# Reading a nanobody interface with a Paenibacillus UPF0102 protein

We begin with a nanobody modelled against UPF0102 protein SAMN03159341_106202 from Paenibacillus, where it lies across a helical face and a neighbouring loop.

The target: MNKQLTRKQLGALGEELAWTYLEEQHYELIEKNWRCRTGEIDLIVMEDSCLVFVEVRTRSGSPLFGTPQESVNAKKQQQVMETAQFYVHRYQKQHLQLRFDVISIITTKTGTQVSLNHLVNAF

The starting nanobody: EVQLVESGGGLVQPGGSLTLSCAASGFITDIYFGAWYRQAPGKKRELVAFIFINGFIKYMDSVKGRFTISRDNAKNSVYLQMNSLRAEDTAVYYCAAFTLEVLERSWGQGTLVTVSS

Co-folded model of the target and the binder:
Amino acid sequence: MNKQLTRKQLGALGEELAWTYLEEQHYELIEKNWRCRTGEIDLIVMEDSCLVFVEVRTRSGSPLFGTPQESVNAKKQQQVMETAQFYVHRYQKQHLQLRFDVISIITTKTGTQVSLNHLVNAF
Amino acid sequence: EVQLVESGGGLVQPGGSLTLSCAASGFITDIYFGAWYRQAPGKKRELVAFIFINGFIKYMDSVKGRFTISRDNAKNSVYLQMNSLRAEDTAVYYCAAFTLEVLERSWGQGTLVTVSS
Repeated sequence: MNKQLTRKQLGALGEELAWTYLEEQHYELIEKNWRCRTGEIDLIVMEDSCLVFVEVRTRSGSPLFGTPQESVNAKKQQQVMETAQFYVHRYQKQHLQLRFDVISIITTKTGTQVSLNHLVNAF
Repeated sequence: EVQLVESGGGLVQPGGSLTLSCAASGFITDIYFGAWYRQAPGKKRELVAFIFINGFIKYMDSVKGRFTISRDNAKNSVYLQMNSLRAEDTAVYYCAAFTLEVLERSWGQGTLVTVSS
């Protein structure tokens, strides 16, 4: 039986791939899958003195059909920014610069990474 | 519920070698992503090397050419061969693994490597 990943498995793998990429780029992990009443943030990381909130987008498919990146819609952007505000308030991080990034990942159906695109300051 | 157990740490002289082993147990089919981290006294834990199920491998610059990561899927194990050890390699070494059964990175308890004359 071919091991096609479920949507949940693909999402979790995508977050792992994104974090591994950020580790290589010398980011420090602060939180994974941080959640409050307004939503969830996939990764919260630090780059120097900048607190970075990362939305991870993962798709499986053929390279011939895959779009290398996909915009985060305005509703999701608002949700992520609102959730980030709660994080900043709750942990008293108002002194840090904030940034919102997108990491877009395309994998094969079995989870092999095909592409990764890191959109710094994406919204 | 995946348990990771590291072994193979110990005291070794500079220039020596050690092989670290990490055995995963529990209900798992494959280690999709395996990695070794280390934490020296007073330092943050840092990634040393990782290996994906498809065989892709990456090393931190300071260990390239001296350390080799590998895996044995039949034993659900990940290994770190450490050669030409230096005093600055002294640390507690931690295994990490990602499996599709757990869907998050699991951690072992660590094994101490001391490189000293």

Residues are numbered sequentially along each chain, without an antibody scheme. Every structure and change in binding here is computed, and none is measured at the bench.

From CDR3, Phe98, Leu100 and Leu103 cover the target between Leu5 and Glu16, while Arg105 forms salt bridges with target Glu16 and Glu23. Tyr32 of CDR1 hydrogen-bonds to the backbone of the target loop at Thr110 and Gly111. In CDR2, Phe50 and Phe52 rest on the helical face, and Asn54 meets target Thr112. Framework residues Tyr37 and Lys44 engage target Glu23 and Glu28, respectively.

This is our working design, and we compare each mutant with the working design of the moment.

## CDR3 and CDR2 along the helical face

Take F98T together with R105K. This mutant is expected to be a much weaker binder. Threonine is too small to replace the ring lying over target Ala12, Leu13 and Glu16, and lysine keeps arginine's charge without its broad hydrogen-bonding group. Either could matter, but the mutant cannot be placed reliably on the target, so we have no new contacts to inspect.

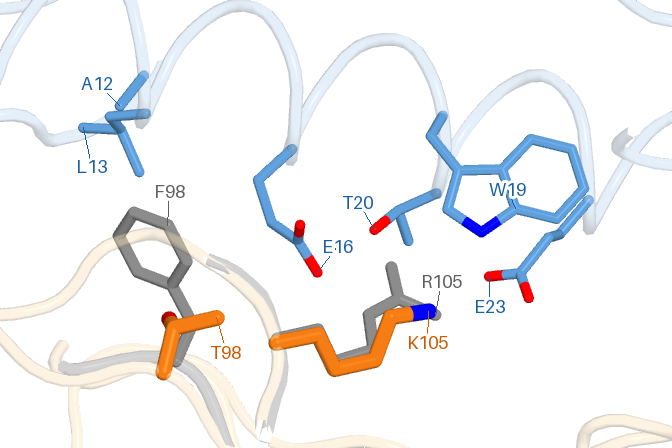
F98T and R105K are overlaid on the earlier pose near target Leu13, Glu16 and Glu23, with old side chains gray, new ones orange and target residues blue. Dashes in these pictures mark polar contacts in a single prediction; a bond that most other predictions lack is treated as absent in the text.

With F50G and R105N, we again expect a much weaker binder. Glycine removes the ring that meets target Thr20 and Glu24, while neutral asparagine cannot form salt bridges. No dependable complex emerges, and we cannot divide the blame.

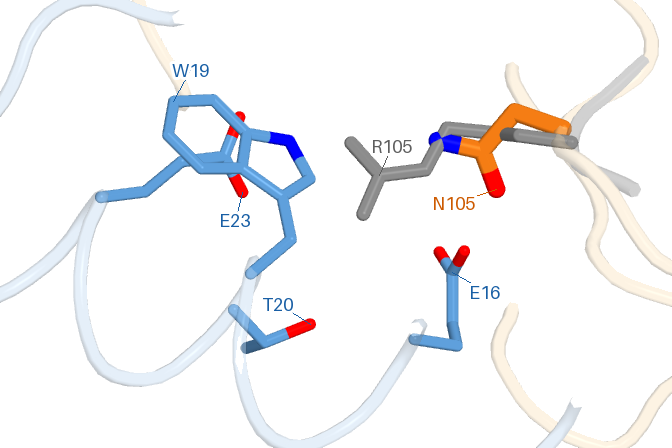
R105N is overlaid on the earlier pose beside target Glu16, Trp19, Thr20 and Glu23.

Now consider F52Y with I53V, which is expected to be a much stronger binder. Tyrosine keeps the old contact with target Leu17, reaches Val114 and hydrogen-bonds to the Gly111 backbone. Val53 settles against target Thr112, whereas isoleucine had no steady partner. Binder Asn54 and Arg105 gain hydrogen bonds to the backbones of target Thr112 and Glu16, though binder Phe50 lets go of target Glu24.

A closer fit to the target loop plausibly explains the gain, but we cannot credit either mutation alone. We carry both forward in the working design.

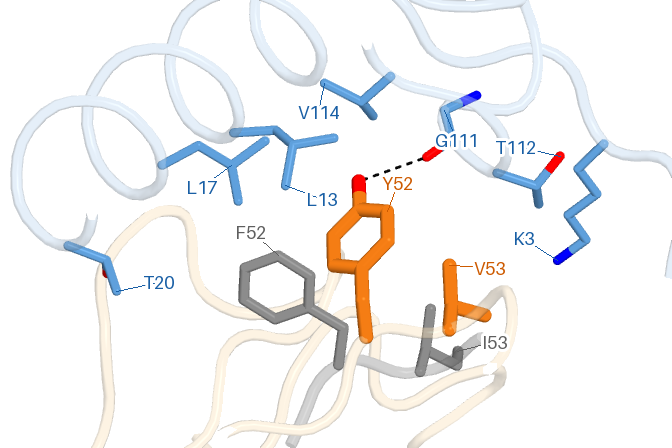
F52Y and I53V are shown with target Leu17, Gly111, Thr112 and Val114.

Pairing L100Y with R105W gives what is expected to be a much weaker binder. In the working design, Leu100 touches target Leu5 and Gln9, and Arg105 supplements its salt bridges by lying against target Trp19 and hydrogen-bonding to Thr20. Both replacements add bulk and tryptophan removes the charge, which may be why the docking becomes uncertain.

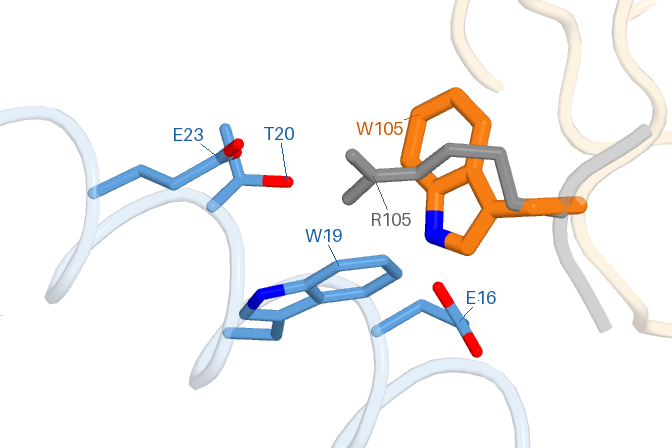
R105W is superimposed on the earlier pose among target Glu16, Trp19, Thr20 and Glu23.

## Between the helix and the target loop

The mutant carrying Y32G and L103D is expected to be a far weaker binder. Tyr32 now sits against target Leu5, Leu13 and Gly111 and bonds to the Thr110 backbone, and glycine has no side chain for that work. Aspartate puts a charge where leucine covered target Lys8, Gln9 and Ala12. Lost nonpolar contact is a likely cause, although the mutant's placement is too doubtful to check.

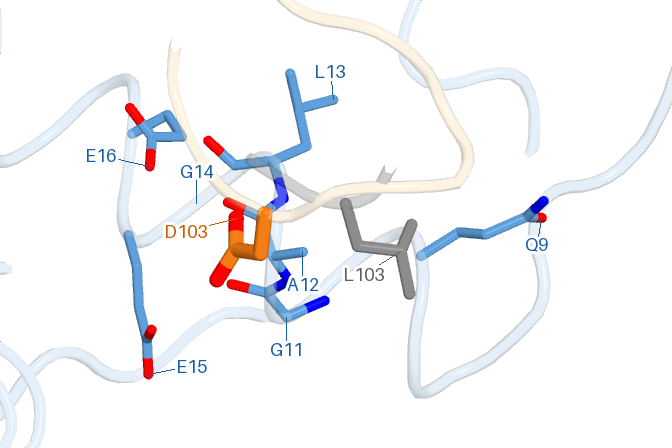
L103D is overlaid on the earlier pose near target Gln9, Ala12 and Leu13.

For T29R plus V53N, the expectation is a much weaker binder. Position 29 has no lasting target contact before or after, while Asn53 only grazes target Thr112. Binder Tyr52 loses target Gly111 and Val114, and binder Tyr32 moves its hydrogen bond from target Thr110 to Gly111. This suggests a disturbed fit at the loop, though the added charge may contribute.

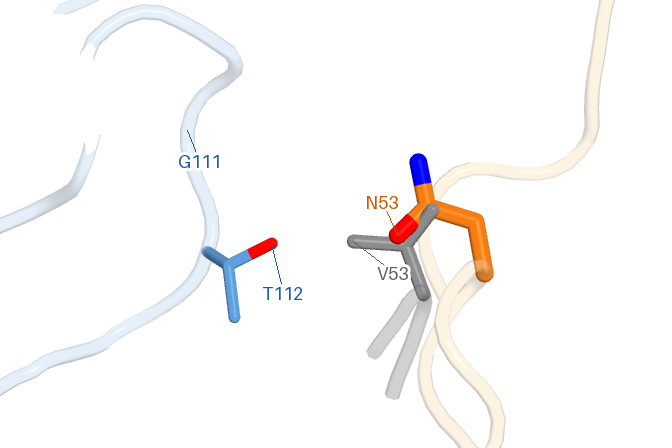
V53N is shown beside target Gly111 and Thr112.

Combine F50Y with R105Y, and we expect a far weaker binder. One mutation adds a hydroxyl to the ring at target Thr20, and the other removes the positive charge facing target Glu16 and Glu23. Without a trustworthy pose or a separate F50Y mutant, we cannot judge the hydroxyl.

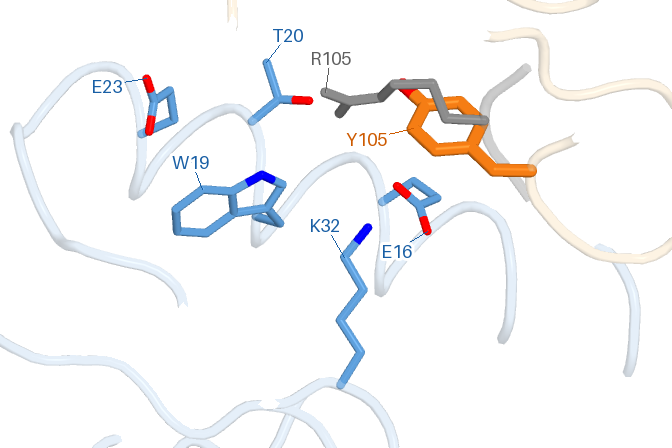
R105Y is shown with target Glu16, Trp19, Thr20 and Glu23.

Y52W alone is expected to be about as strong a binder as the working design. Tryptophan keeps target Leu17 but trades Gly111 and Val114 for Leu13, Glu16 and Thr20 on the helix. Its neighbours adjust: binder Val53 leaves target Thr112, and binder Phe50 regains target Glu24. The helix contacts seem to offset the losses at the loop. We keep Tyr52.

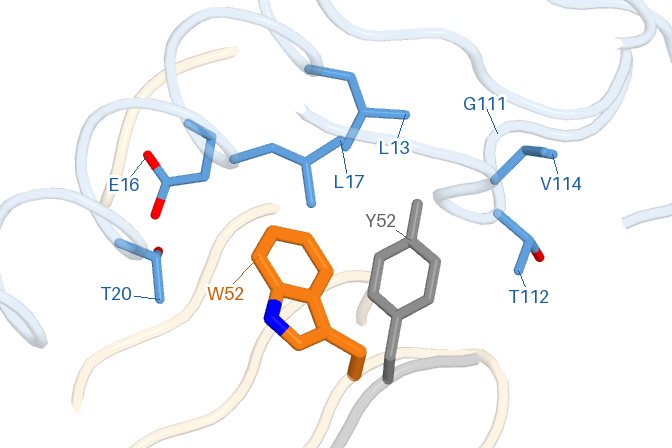
Y52W is shown among target Leu13, Glu16, Leu17, Thr20, Gly111 and Val114.

Y32D with E104R is expected to make a much weaker binder. Aspartate lacks the ring and reach that let Tyr32 span target Leu13 and the loop, whereas binder Glu104 only brushes target Glu16. Position 32 is therefore the likelier culprit, but the complex is poorly defined and the charge reversal could also matter.

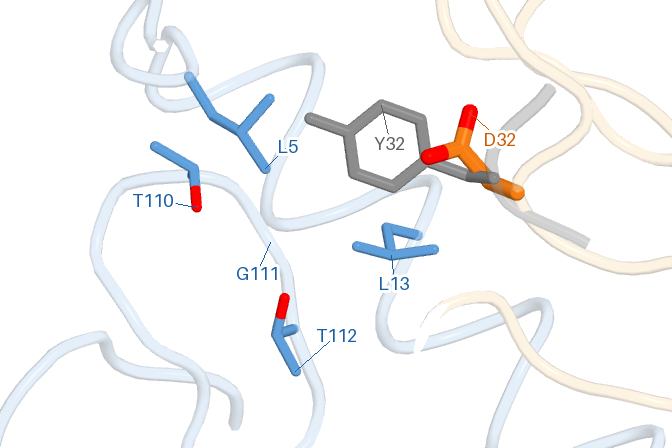
Y32D is shown near target Leu5, Leu13, Thr110 and Gly111.

From the single mutation D30A we expect a weaker binder. Neither side chain holds a steady target contact, yet binder Tyr52 loses target Gly111 and Val114, and binder Val53 loses target Thr112. Direct contacts at position 30 do not explain this; perhaps aspartate helps shape the binding loops.

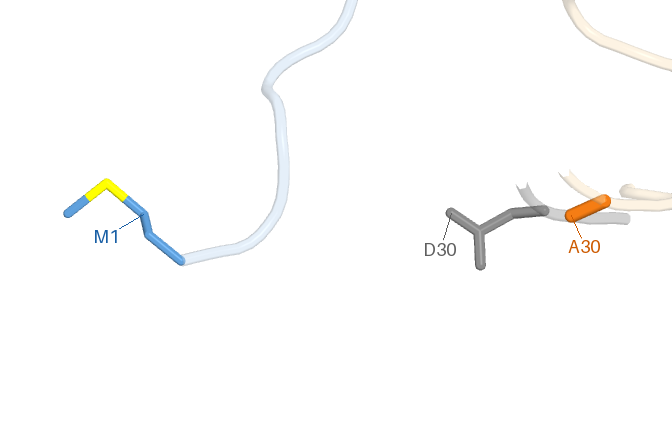
D30A is shown with target Met1.

When Y32D comes with V53S, the mutant is expected to be a far weaker binder. It gives up both the ring against target Leu13 and the nonpolar branch against target Thr112, and its position on the target is unresolved. That fits a need for tyrosine at 32 without isolating it.

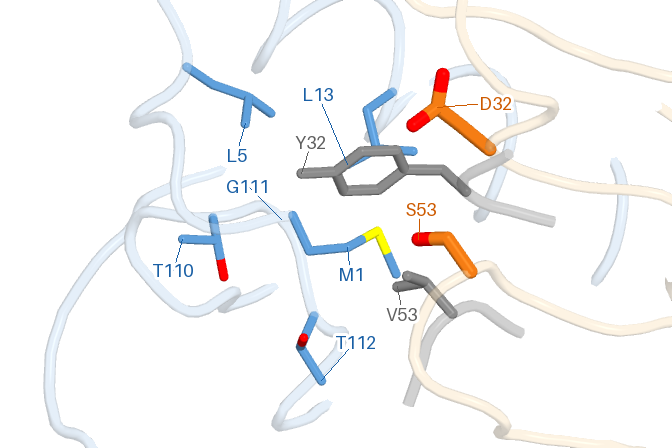
Y32D and V53S are shown with target Leu5, Leu13, Thr110, Gly111 and Thr112.

Next come V53A and N54S, together expected to give a much weaker binder. Ala53 falls short of target Thr112, and Ser54 touches that residue without asparagine's hydrogen bond to its backbone. Binder Tyr52 again loses target Gly111 and Val114, so these CDR2 neighbours appear to work as a unit.

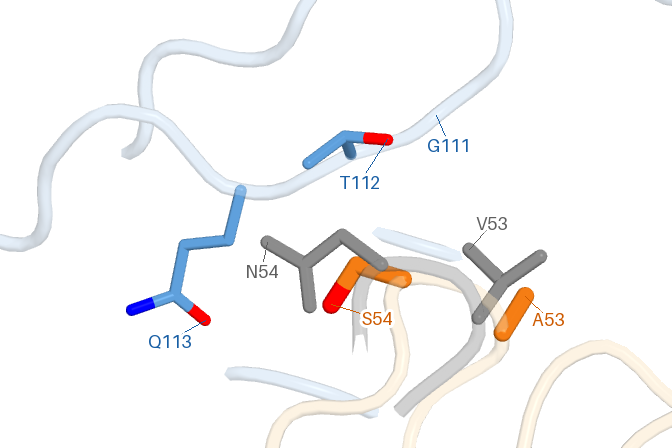
V53A and N54S are shown beside target Gly111, Thr112 and Gln113.

## Charged and polar positions

R105Y on its own is expected to be a much weaker binder. Here we can assign the loss to position 105. No reliable pose remains, presumably because tyrosine cannot pair with target Glu16 and Glu23 as arginine does. Whether charge alone would suffice is open, since lysine appears only alongside F98T.

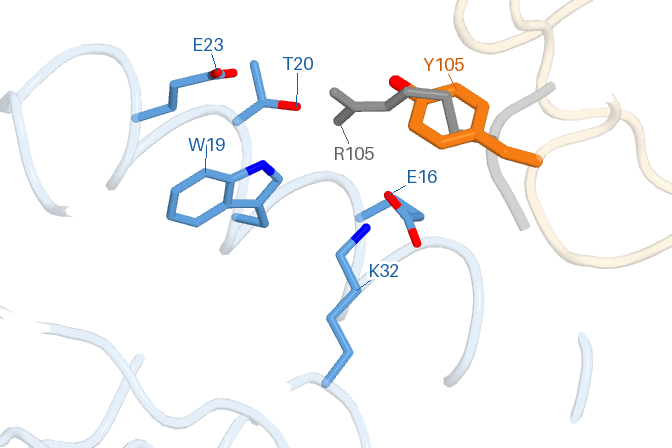
R105Y is shown near target Glu16, Trp19, Glu23 and Lys32.

Put D30R with N54P, and a far weaker binder is expected. Arg30, like the aspartate, finds no steady partner. Pro54 loses the hydrogen bond to target Thr112, and binder Arg105 comes away from target Trp19. Proline may also strain CDR2, but we cannot separate its effect from the charge reversal.

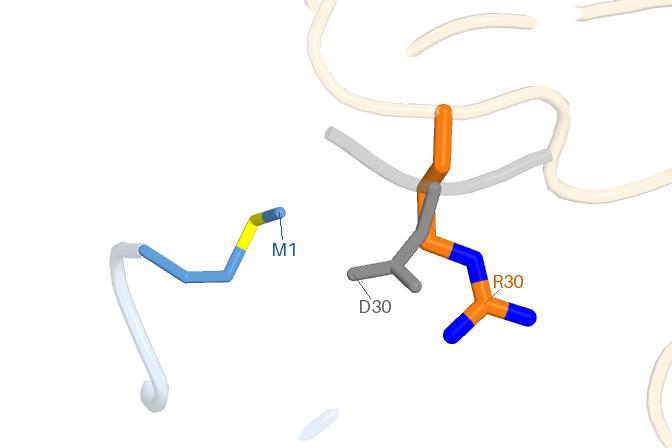
D30R is shown with target Met1.

The V53S and N54E mutant is expected to be a much weaker binder. Ser53 scarcely reaches target Thr112, and Glu54 hydrogen-bonds to that threonine in place of asparagine's backbone bond. Binder Tyr52 gains a bond to the target Gln113 backbone but loses Val114, while binder Arg105 loses its bond to the target Glu16 backbone. The new polar contacts apparently do not repay the losses.

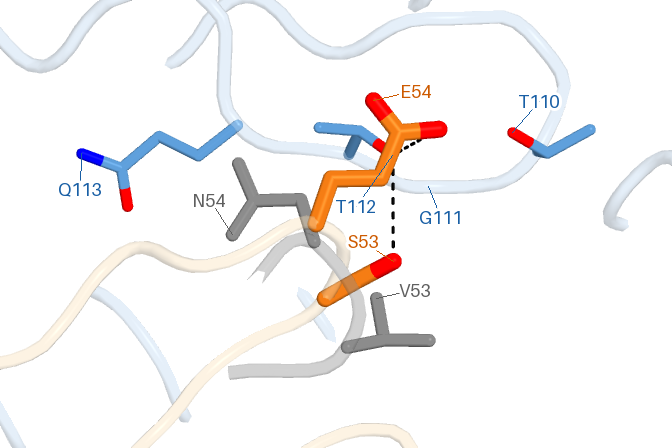
V53S and N54E are shown along target Thr110, Gly111, Thr112 and Gln113.

With K58V, we expect a stronger binder. Valine rests against target Glu24, as lysine did. Lysine formed no salt bridge there, so its charge may have been contributing little. Elsewhere, binder Asp30 and Val53 pick up target Met1, and binder Arg105 lies closer against target Glu16. The local contact does not explain the gain, which may reflect a subtle resettling. Val58 joins the working design.

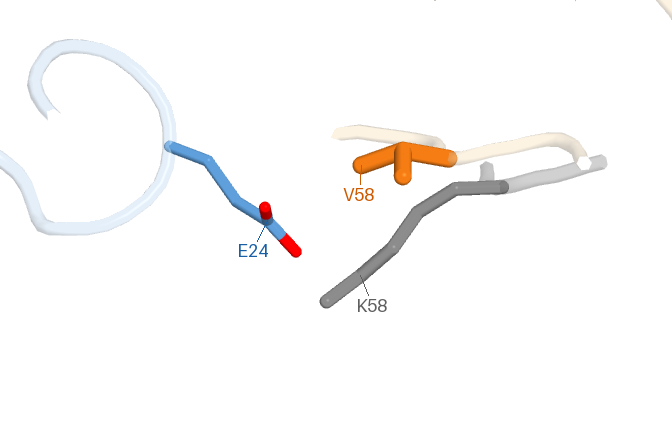
K58V is shown beside target Glu24.

## The patch around target Leu5 and Leu13

L100F is expected to produce a much weaker binder. Phenylalanine keeps target Leu5 and Gln9 and adds Leu13, but the nanobody shifts. Binder Tyr32 loses target Leu5 and swaps its hydrogen bond from Thr110 to Gly111, and binder Asp30 leaves target Met1. The larger ring seems to make room for itself at its neighbours' expense.

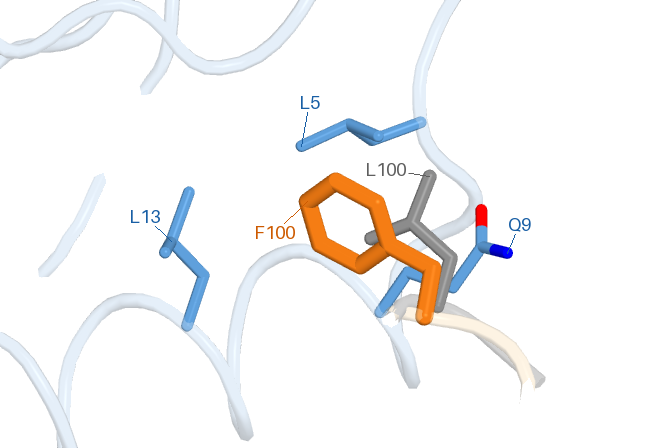
L100F is shown with target Leu5, Gln9 and Leu13.

For Y32H, the expected result is a far weaker binder. Histidine still meets target Leu13 and Gly111, but misses Met1, Leu5 and the bond to the Thr110 backbone. Binder Asp30 and Val53 also lose target Met1, and binder Tyr52 loses target Val114. An aromatic ring alone appears insufficient without tyrosine's reach.

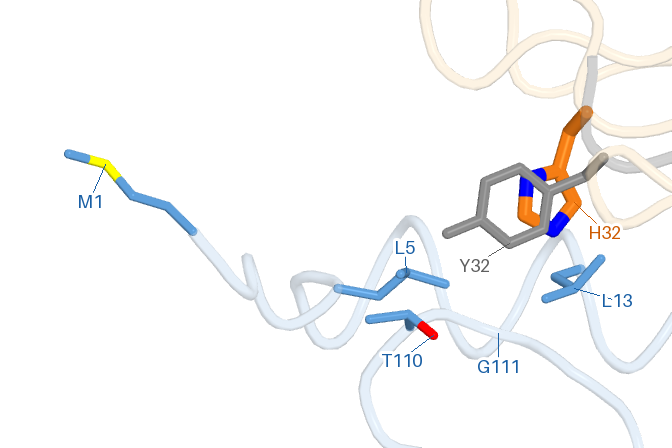
Y32H is shown among target Met1, Leu5, Leu13, Thr110 and Gly111.

## The whole interface

The best design of the series carries F52Y, I53V and K58V. It is expected to be a much stronger binder than the start, and its interface is modelled with confidence.

Its sequence: EVQLVESGGGLVQPGGSLTLSCAASGFITDIYFGAWYRQAPGKKRELVAFIYVNGFIVYMDSVKGRFTISRDNAKNSVYLQMNSLRAEDTAVYYCAAFTLEVLERSWGQGTLVTVSS

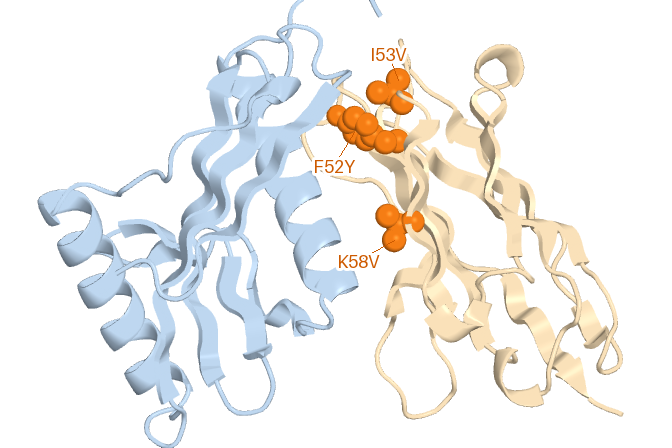
The final complex is shown with the target pale blue, the binder pale orange and the side chains from F52Y, I53V and K58V as orange spheres.

So what does this target want? On the acidic helix, the predictions favor arginine at binder position 105. Across the nonpolar patch, they favor tyrosine at 32, long enough to reach the target loop's backbone, and leucine over a bulkier ring at 100. Binder Phe50, Phe98 and Leu103 supply further nonpolar cover, though we see them changed only in pairs of mutations.

In CDR2, the predictions favor tyrosine or tryptophan at 52, with valine at 53, asparagine at 54 and valine at 58. They argue against shrinking the 53–54 pair or making it more polar, and against discarding binder Asp30 just because it makes little direct contact. An added contact is best avoided when it displaces Tyr32 or loosens CDR2's hold on the target loop without enough in return.